Tuning an antibody against a cytochrome c domain

The starting design is an antibody Fv, a pair of heavy-chain and light-chain variable domains, and the predictions cannot say with confidence how it sits on its target. That target is a cytochrome c domain-containing protein from Gammaproteobacteria. Every structure and binding effect here is computed, and none is a laboratory measurement.

Target sequence: MPPSMSALSGRLLAALASLILSGPSIAEESPAAGLPLEEQVQVCGACHGPDGNASQPGTPSLAGQPALAITNQLIYFRERLRQSEVMTPMARGLSDGEIQALAAYYEDQVLEAPDEDADAELMSQGQDLAKQHRCSSCHRSDFSGHEQMPRLANQREDYLTHAMQAYRERSRGGPDTTMIEVMRDISDDEIQALAHYLAHWEK

Starting design: VH: QVQLVQSGAEVKKPGSSVKVSCKASGYTFTNYIISWVRQAPGQGLEWIGGILPFLGIVNYNAKFQGRVTITVDKSTTTAYMELSSLRSEDTAVYFCARLDLMARPGGMDVWGQGTTVTVSS VL: DIQMTQSPSSLSASVGDRVTITCKASQSVKNFLAWYQQKPGKAPKFLIYAASNRASGVPDRFSGSGSGTDFTLTISSLQPEDFATYFCQQNYYFPFTFGQGTKLEIK

Predicted structure:
């Protein structure tokens, strides 16, 4: 047996005793918890935009997302099945009813199209890759999503890139591993083309 | 009574830093973004950035990225704005303002009295 | 960044006049537009939110209108205390941006 294992056991017991003696840290509930829906939307809108159209890099738009998709992700954050330094504490203390009301609100919002021009070559490559990997079989032919499958069409390109990378790296997951399996062998260059195509998607 | 009280005027040399405080009272500090806005003499208003106190999440105007740090101390309900590598062009009145997250859509409904920062050699 | 352009930059008017100030955004900000009044040496005062709603305590001679890219602040009958600088501000996209201001002076 390595001697470091015995020393770690002793230090771990001392650390646990310290935490117990200091009392549990009271995790601060989300500033949205317990508020009326209209006020919760204002809190969420500080990052996701006032109508769910996000302009902050790395923050997804929520406008037009299927309610069950939003519901599931908020539950995953609240229960630490999906971790984020930002969203996990923001979901803390939200009731199931509050989550469902928020999800219904954002589902009813209109997602704005991007204002940047698309790169025609990336669009062509992304379209071919979306067909090859059958993205529309779960996310619908117009990529609008349904039930727990999120809308992909016109989501922020930087968020789509990050989310696909997170699934591929298994740093994002959940009870359903389908997206992890879909993304397993998809390269960064392919993710770039997919994200560009989906973000700029038009009928 | 909702109130934002800022620290006093400062005179600084080029290349130094300044840290302005904004003490909030009369409301639930974590529910409102605190924004920082400056106004050079005879000029308009310029948004520097804003902080959500619950997590200390900051959005900066890219113009100031790398020179400005916005922070909060939740225990004293105080926000801070620190601007480094000062230049004469940074001479301005610096305001903190509360963004009302409860109004739809909101605005900066309460302002501090302003802090004059003068940068001169 | 969303550019906010106010017209006119300055304006001379008499007490009792009807005054109109315009604000144009470089792209749609929907109704996420605020107006502020600022007197010399003072912090800005919150005047209008959501393009058309008066803030608490604002007299009903102040009205706002518009949506998308074009917005208007109207003072229906100018009072002596209304001589100030007026700013529009969009709060839909980060960074939040202000118009350059409209200085309203006594004629």
């Amino acid at each position: 047996m390595p001697p470091s294992m015995s020393a770690l056991s002793g230090r771990l017991l001392a650390a646990l005793a310290s935490l117990i003696l200091s009392g549990p840290s009271i995790a601060e509930e989300s500033p949205a918890a317990g508020l009326p829906l209209e006020e919760q939307v204002q809190v969420c809108g500080a990052c996701h935009g006032p109508d769910g159209n996000a302009s902050q890099p790395g923050t997804p738009s929520l406008a037009g997302q299927p309610a069950l998709a939003i519901t599931n992700q908020l539950i995953y954050f609240r229960e630490r099945l999906r971790q984020s330094e930002v969203m996990t504490p923001m979901a803390r203390g939200l009731s199931d009813g509050e989550i469902q009301a928020l999800a219904a609100y954002y589902e009813d919002q209109v997602l704005e199209a991007p204002d940047e021009d698309a790169d025609a070559e990336l669009m062509s490559q992304g379209q071919d890759l979306a067909k090859q990997h059958r993205c529309s079989s779960c996310h619908r032919s117009d990529f609008s999503g349904h039930e727990q499958m999120p809308r992909l069409a016109n989501q922020r390109e930087d968020y789509l890139t990050h989310a696909m990378q997170a699934y591929r790296e298994r740093s994002r997951g959940g009870p359903d591993t389908t997206m992890i399996e879909v993304m397993r062998d998809i390269s960064d260059d392919e993710i770039q083309a997919l994200a560009h195509y989906l973000a700029h998607w038009e009928k | 009574q909702v109130q934002l009280v800022q620290s006093g005027a400062e005179v600084k040399k080029p290349g130094s830093s300044v840290k302005v405080s904004c003490k909030a009272s009369g409301y639930t500090f974590t529910n409102y973004i605190i924004s920082w806005v400056r106004q050079a003499p005879g000029q308009g208003l310029e948004w520097i950035g804003g902080i959500l106190p619950f997590l200390g999440i900051v959005n900066y105007n890219a113009k100031f990225q790398g020179r400005v740090t916005i922070t909060v101390d939740k225990s004293t309900t105080t926000a801070y704005m620190e601007l480094s590598s000062l230049r004469s062009e940074d001479t301005a009145v610096y305001f903190c303002a509360r963004l009302d997250l409860m109004a739809r859509p909101g605005g900066m409904d309460v302002w501090g009295q302003g802090t004059t920062v003068t940068v001169s050699s | 960044d969303i550019q906010m352009t106010q017209s006119p930059s300055s304006l001379s008017a008499s007490v009792g006049d009807r005054v109109t100030i315009t604000c144009k955004a470089s792209q749609s900000v929907k109704n996420f537009l605020a107006w502020y009044q600022q007197k010399p040496g003072k912090a800005p005062k919150f005047l209008i939110y959501a393009a058309s709603n008066r803030a608490s305590g604002v007299p009903d001679r102040f009205s706002g209108s518009g949506s998308g890219t074009d917005f208007t602040l109207t003072i229906s009958s100018l009072q002596p205390e209304d001589f100030a600088t007026y700013f529009c501000q969009q709060n839909y996209y980060f960074p939040f941006t202000f118009g350059q201001g409209t200085k309203l002076e006594i004629k």

Residues are numbered sequentially along each chain, so the numbers may differ from standard antibody schemes. Each step mutates the working design, meaning the best variant so far, and is compared with it.

1. What happens when light-chain Gln27 goes to Arg? This position lies in CDR-L1, the first of the light chain's antigen-binding loops, and the glutamine has no contacts that can be reliably assigned. Result: The mutation is predicted to boost binding greatly, and it enters the working design. The antibody now takes up a defined position, with Arg27 lying against target Asp115, forming a salt bridge to it and hydrogen bonding to the backbone of target Ala113. Arginine's reach, positive charge and several hydrogen bond donors probably suit this acidic loop.

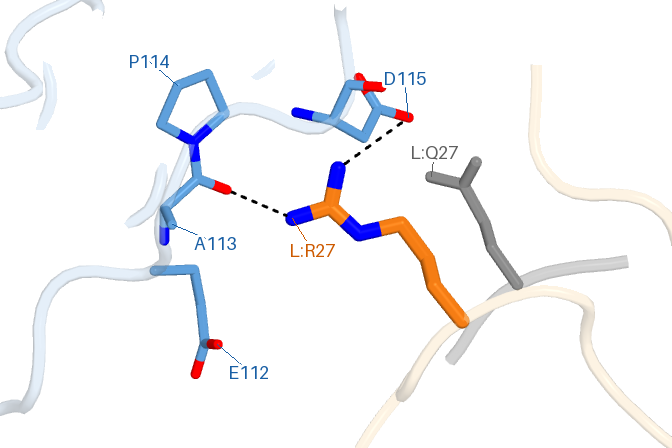
Light-chain Gln27 to Arg near target Glu112, Ala113 and Asp115, with the old side chain in gray, the new one in orange and target residues in blue. Each close-up shows one of several predicted models, with close polar atoms joined by dashes; the text counts only contacts that most of the models share.

2. How does light-chain Tyr92 to Trp fare? The tyrosine, in CDR-L3, rests against target Pro50 and Asp51 and hydrogen bonds to the aspartate. Result: The variant scores far below the working design and is dropped. It can no longer be placed reliably on the target. Tryptophan is still aromatic, but it is bulkier and has no hydroxyl, so it may both crowd the site and lose the hydrogen bond.

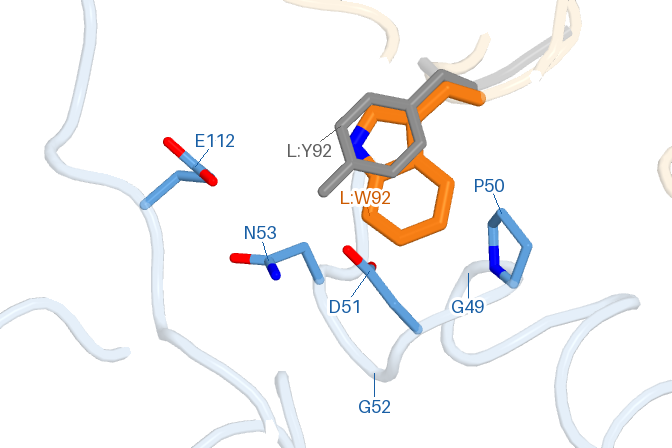
Light-chain Tyr92 to Trp, overlaid on the earlier design's pose, near target Pro50, Asp51 and Asn53.

3. What does light-chain Phe94 to His do? This CDR-L3 ring sits against target Ser55 and Gln56, while its backbone hydrogen bonds to Ser55. Result: The mutation is predicted to diminish binding, so Phe94 stays. Histidine keeps the backbone bond and the packing at Ser55, and even adds a hydrogen bond there, but loses touch with Gln56. The extra polar contact apparently does not repay the loss of the larger ring's packing.

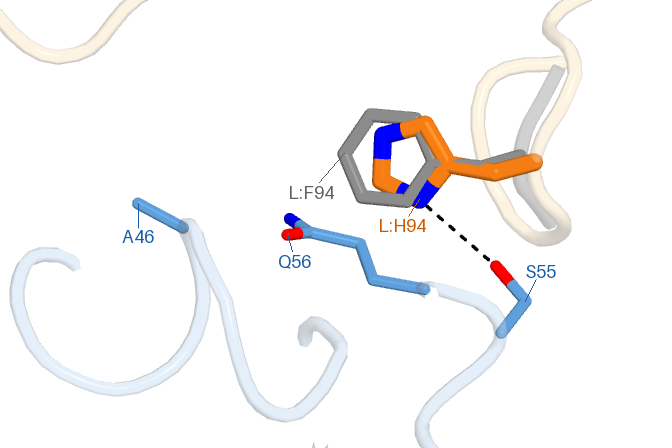
Light-chain Phe94 to His beside target Ala46, Ser55 and Gln56.

4. What about a smaller side chain, with light-chain Tyr92 to Val? The mutation replaces the ring that meets target Pro50 and Asp51, along with its hydroxyl. Result: This variant scores far below the working design, which keeps its tyrosine. No dependable binding arrangement emerges. Since a larger and a smaller replacement both do badly, the site seems to favor tyrosine's particular combination of shape and hydrogen bonding.

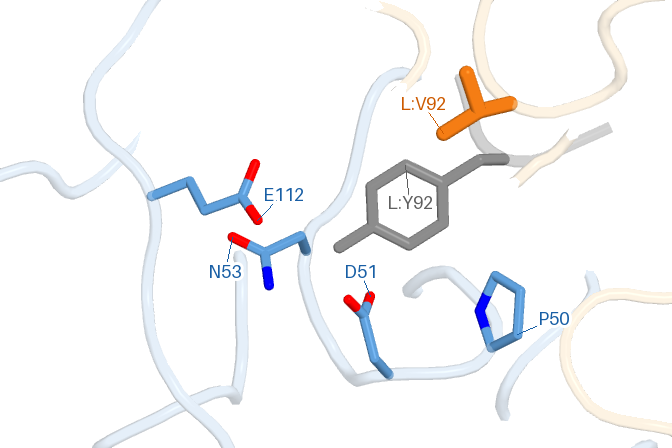
Light-chain Tyr92 to Val with target Pro50, Asp51, Asn53 and Glu112.

5. What is the effect of heavy-chain Pro105 to Leu? The proline, in CDR-H3, leans on Gln42 in a target helix. Result: Predicted binding is essentially unchanged, and the working design stays as it is. Leucine only grazes Gln42, which suggests that close packing at this spot contributes little.

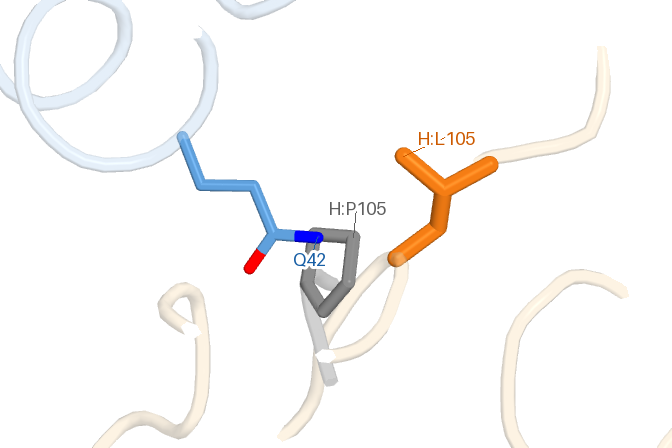
Heavy-chain Pro105 to Leu next to target Gln42.

6. How does the interface respond to light-chain Lys30 to Tyr? The lysine, in CDR-L1, forms salt bridges with target Asp51 and Glu112. Result: The mutation is predicted to diminish binding sharply and is set aside. The antibody's placement becomes uncertain. A likely reason is that lysine's positive charge links acidic residues from separate target loops, a role that neutral tyrosine cannot fill.

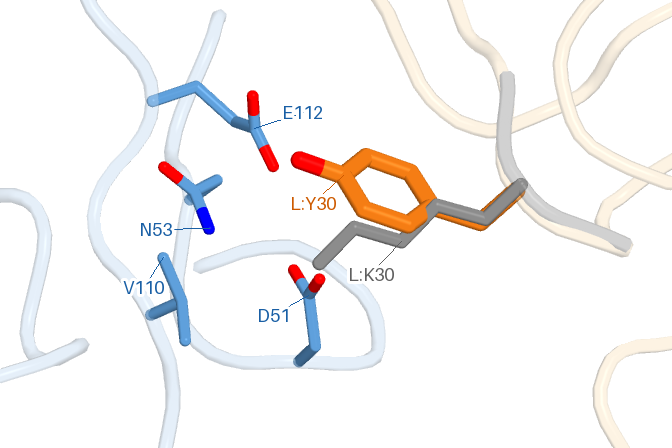
Light-chain Lys30 to Tyr, overlaid on the earlier design's pose, near target Asp51, Asn53 and Glu112.

7. What comes of pairing heavy-chain Leu55 to Val with heavy-chain Leu101 to Phe? Leu55, in CDR-H2, covers a hydrophobic patch of target Val86, Pro89 and Met90. Leu101, in CDR-H3, only brushes target Gln42 and Ala46. Result: The pair scores above the working design, and both mutations are carried forward. Val55 covers the same patch, while Phe101 settles against target Gln42 and Val43 and makes a backbone hydrogen bond to Gln42. Elsewhere, light-chain Tyr93 loses its contact with target Ser55. The larger ring may fill the space along the helix more fully, but neither mutation is tested alone, so the credit belongs to the pair.

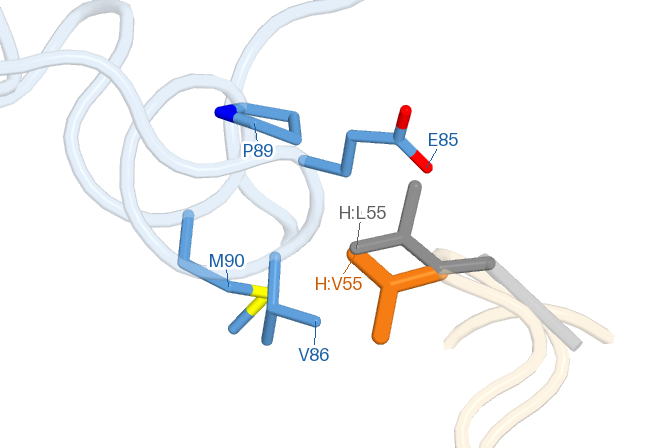
Heavy-chain Leu55 to Val beside target Val86, Pro89 and Met90.

8. What follows from heavy-chain Ile57 to Asn? The isoleucine, in CDR-H2, makes a nonpolar contact with target Val86. Result: The mutation is predicted to boost binding and joins the working design. Asn57 trades that contact for a hydrogen bond to target Gln56. Packing also appears elsewhere: heavy-chain Met102 with target Val43, heavy-chain Pro105 with target Gln42, and light-chain Phe94 with target Ser55. Amide side chains make good hydrogen bond partners for each other, and the gain may reflect both that pairing and a snugger overall fit.

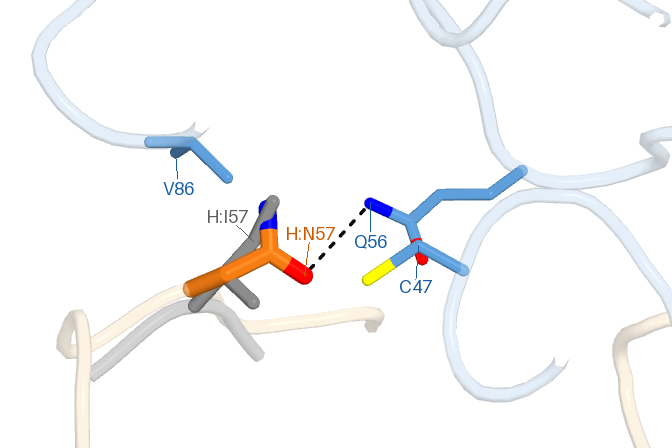
Heavy-chain Ile57 to Asn with target Cys47, Gln56 and Val86.

9. How do heavy-chain Phe54 to Asn and light-chain Phe32 to Gly fare together? Phe54, in CDR-H2, nestles against the target loop from Glu28 to Pro31 and against helix residues Pro89 and Met90. Phe32, in CDR-L1, touches target Pro50. Result: The double mutant scores far below the working design, and neither change is kept. Its position on the target is unresolved. Aromatic rings pack well against prolines, and removing both probably strips away important buried surface, though their separate shares are unknown.

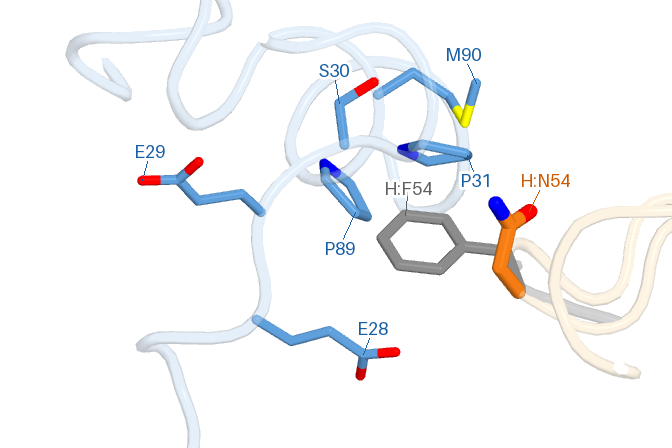
Heavy-chain Phe54 to Asn, overlaid on the earlier design's pose, near target Glu28 through Pro31, Pro89 and Met90.

10. What does heavy-chain Pro105 to Leu do now that the heavy chain carries Val55, Asn57 and Phe101? Here too the proline rests on target Gln42. Result: The variant scores about level with the working design, so proline remains. Leucine again makes only glancing contact with Gln42, and heavy-chain Met102 comes away from target Val43. Neither contact appears decisive.

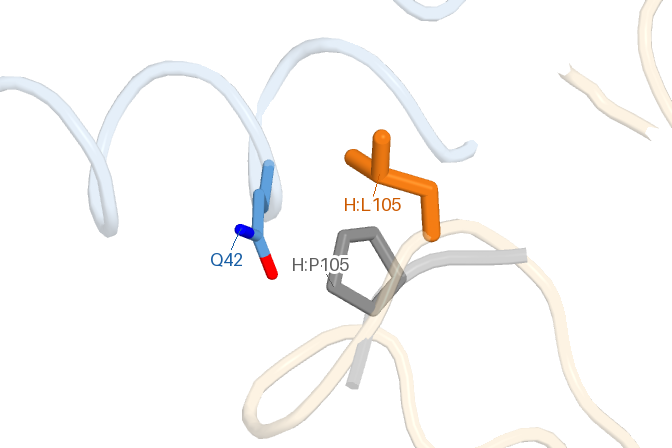
Heavy-chain Pro105 to Leu beside target Gln42.

11. What happens with heavy-chain Phe101 to Asn plus light-chain Arg27 to Lys? In the current working design, Phe101 lies against target Gln42 and Ala46, and Arg27 engages target Asp115 and the backbone of Ala113. Result: Together they are predicted to diminish binding, and both are dropped. Asn101 only skims target Gln42, Val43 and Ala46, and heavy-chain Pro105 loses its packing with Gln42. Lys27 keeps the packing and salt bridge at Asp115 but lacks the bond to Ala113. Looser packing, the missing hydrogen bond or both could be responsible.

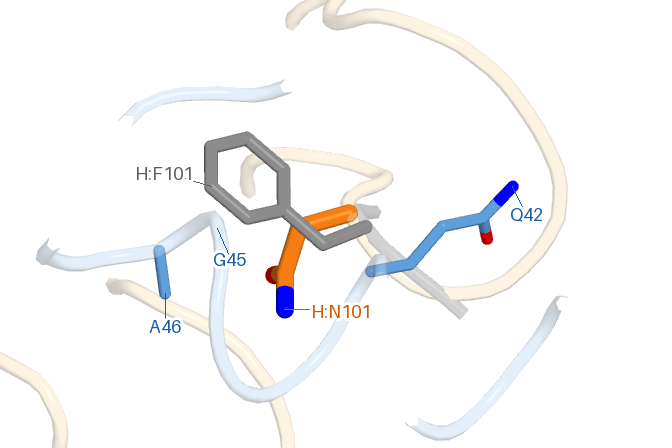
Heavy-chain Phe101 to Asn near target Gln42, Gly45 and Ala46.

12. How does a larger ring behave, with heavy-chain Phe54 to Trp? The phenylalanine spans target Glu28 through Pro31, along with Pro89 and Met90. Result: Tryptophan scores below the working design and is not adopted. It retains the loop contacts and Met90 but loses Pro89, and neighboring heavy-chain Val55 parts from target Val86. The extra bulk may keep CDR-H2 from seating closely on the hydrophobic patch.

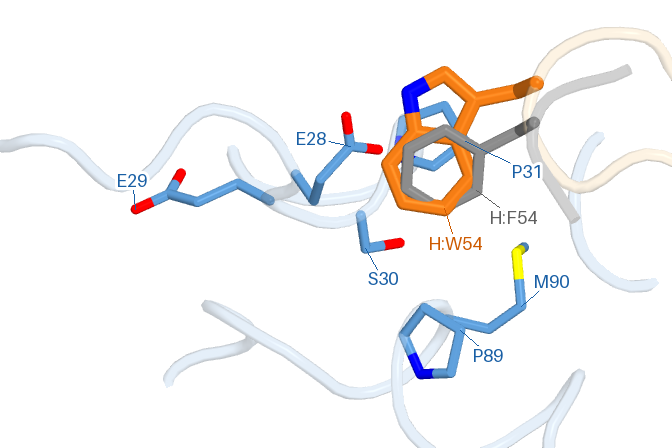
Heavy-chain Phe54 to Trp with target Glu28 through Pro31, Pro89 and Met90.

13. What is the effect of heavy-chain Val55 to Lys? The valine touches target Val86, Pro89 and Met90, with acidic target residues nearby. Result: The mutation is predicted to diminish binding greatly, so valine stays. The predictions give no trustworthy placement for this variant. Leucine and valine both sit on this nonpolar patch, whereas lysine would probably pay heavily for shielding its charge from water there.

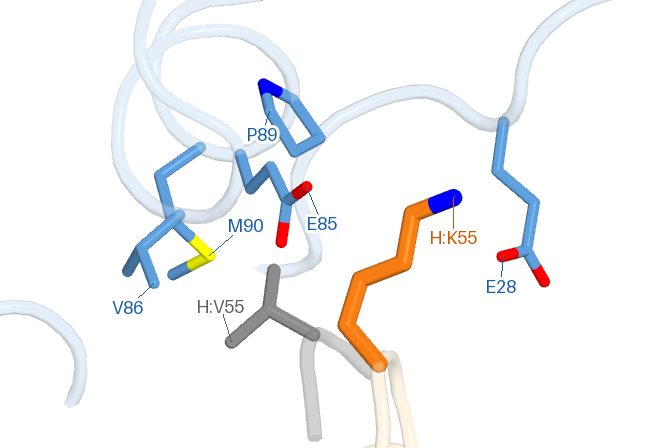
Heavy-chain Val55 to Lys near target Glu28, Glu85, Val86, Pro89 and Met90.

14. What comes of combining heavy-chain Pro105 to Ser with light-chain Arg27 to Asn? Pro105 contacts target Gln42, while Arg27 makes its salt bridge to target Asp115 and its hydrogen bond to the Ala113 backbone. Result: The combination scores below the working design and is left behind. Ser105 scarcely reaches Gln42. Asn27 hydrogen bonds to Asp115 but gives up both the salt bridge and the bond to Ala113. Because leucine at 105 loosens the same Gln42 contact at no clear cost, position 27 is the likelier cause, although serine is not tested alone.

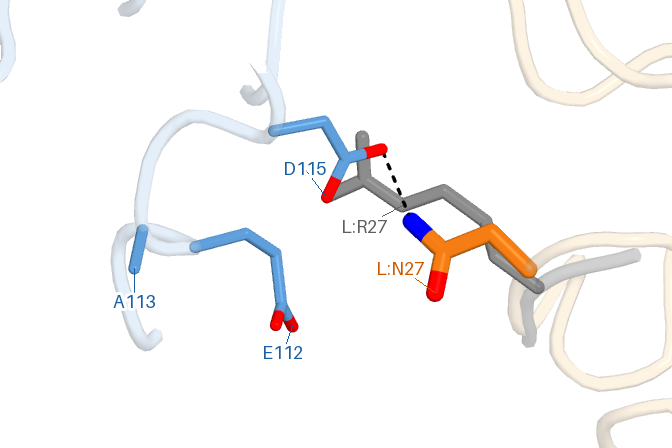
Light-chain Arg27 to Asn beside target Glu112, Ala113 and Asp115.

15. What does adding a hydroxyl do, with heavy-chain Phe101 to Tyr? The phenylalanine lies along the target helix at Gln42 and Ala46. Result: Predicted binding holds about steady, and the working design keeps Phe101. Tyrosine stays against Ala46 but no longer packs with Gln42, suggesting that either ring serves here even when the exact contacts shift.

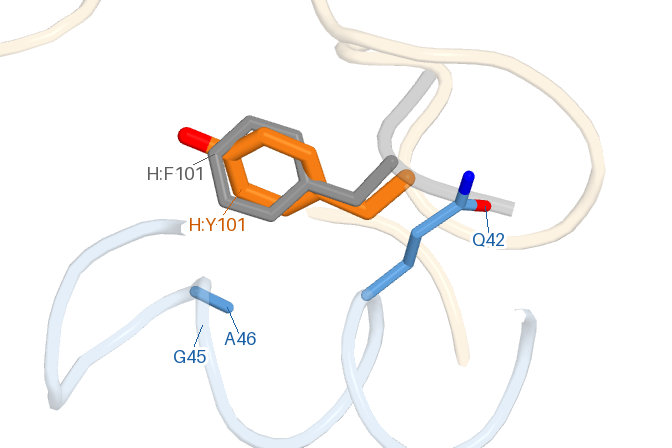
Heavy-chain Phe101 to Tyr near target Gln42, Gly45 and Ala46.

The best design in the series is the one from step 8. It carries light-chain Gln27 to Arg and heavy-chain Leu55 to Val, Ile57 to Asn and Leu101 to Phe. It scores far above the start, though confidence in its predicted interface is only moderate.

Final design: VH: QVQLVQSGAEVKKPGSSVKVSCKASGYTFTNYIISWVRQAPGQGLEWIGGILPFVGNVNYNAKFQGRVTITVDKSTTTAYMELSSLRSEDTAVYFCARLDFMARPGGMDVWGQGTTVTVSS VL: DIQMTQSPSSLSASVGDRVTITCKASRSVKNFLAWYQQKPGKAPKFLIYAASNRASGVPDRFSGSGSGTDFTLTISSLQPEDFATYFCQQNYYFPFTFGQGTKLEIK

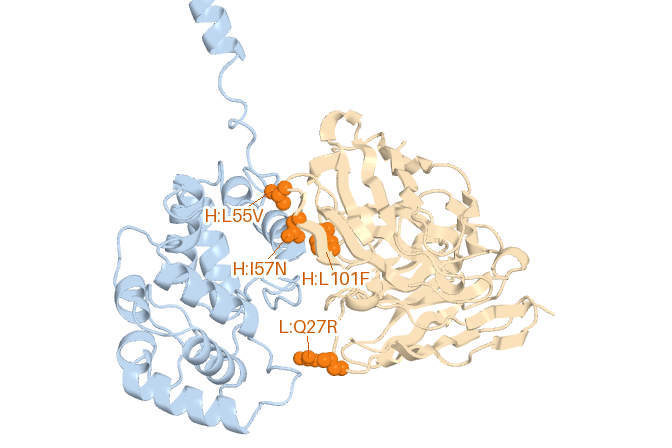
The whole final complex, with the target in pale blue, the antibody in pale orange and the side chains that differ from the start as orange spheres.

So what does this target want from a binder? Along its acidic loops, the predictions favor positive charge: light-chain Arg27 facing target Asp115 and the Ala113 backbone, and light-chain Lys30 between target Asp51 and Glu112. Nearby they favor well-fitted aromatic rings, with light-chain Tyr92 at target Pro50 and Asp51, and light-chain Phe94 at target Ser55 and Gln56. Light-chain Phe32 also meets Pro50, but its own contribution is not isolated.

Around the target's Val86, Pro89 and Met90 patch, the predictions favor phenylalanine at heavy-chain 54 and a nonpolar side chain such as valine at 55, with asparagine at 57 hydrogen bonding to target Gln56. Against the target helix bearing Gln42 and Ala46, phenylalanine and tyrosine do about equally well at heavy-chain 101, as do proline and leucine at 105.

The predictions argue against placing a charge on the hydrophobic patch, replacing light-chain Lys30 with a neutral ring, or shrinking the interface aromatics. They also disfavor tryptophan at light-chain 92 and heavy-chain 54, where fit appears to count for more than size.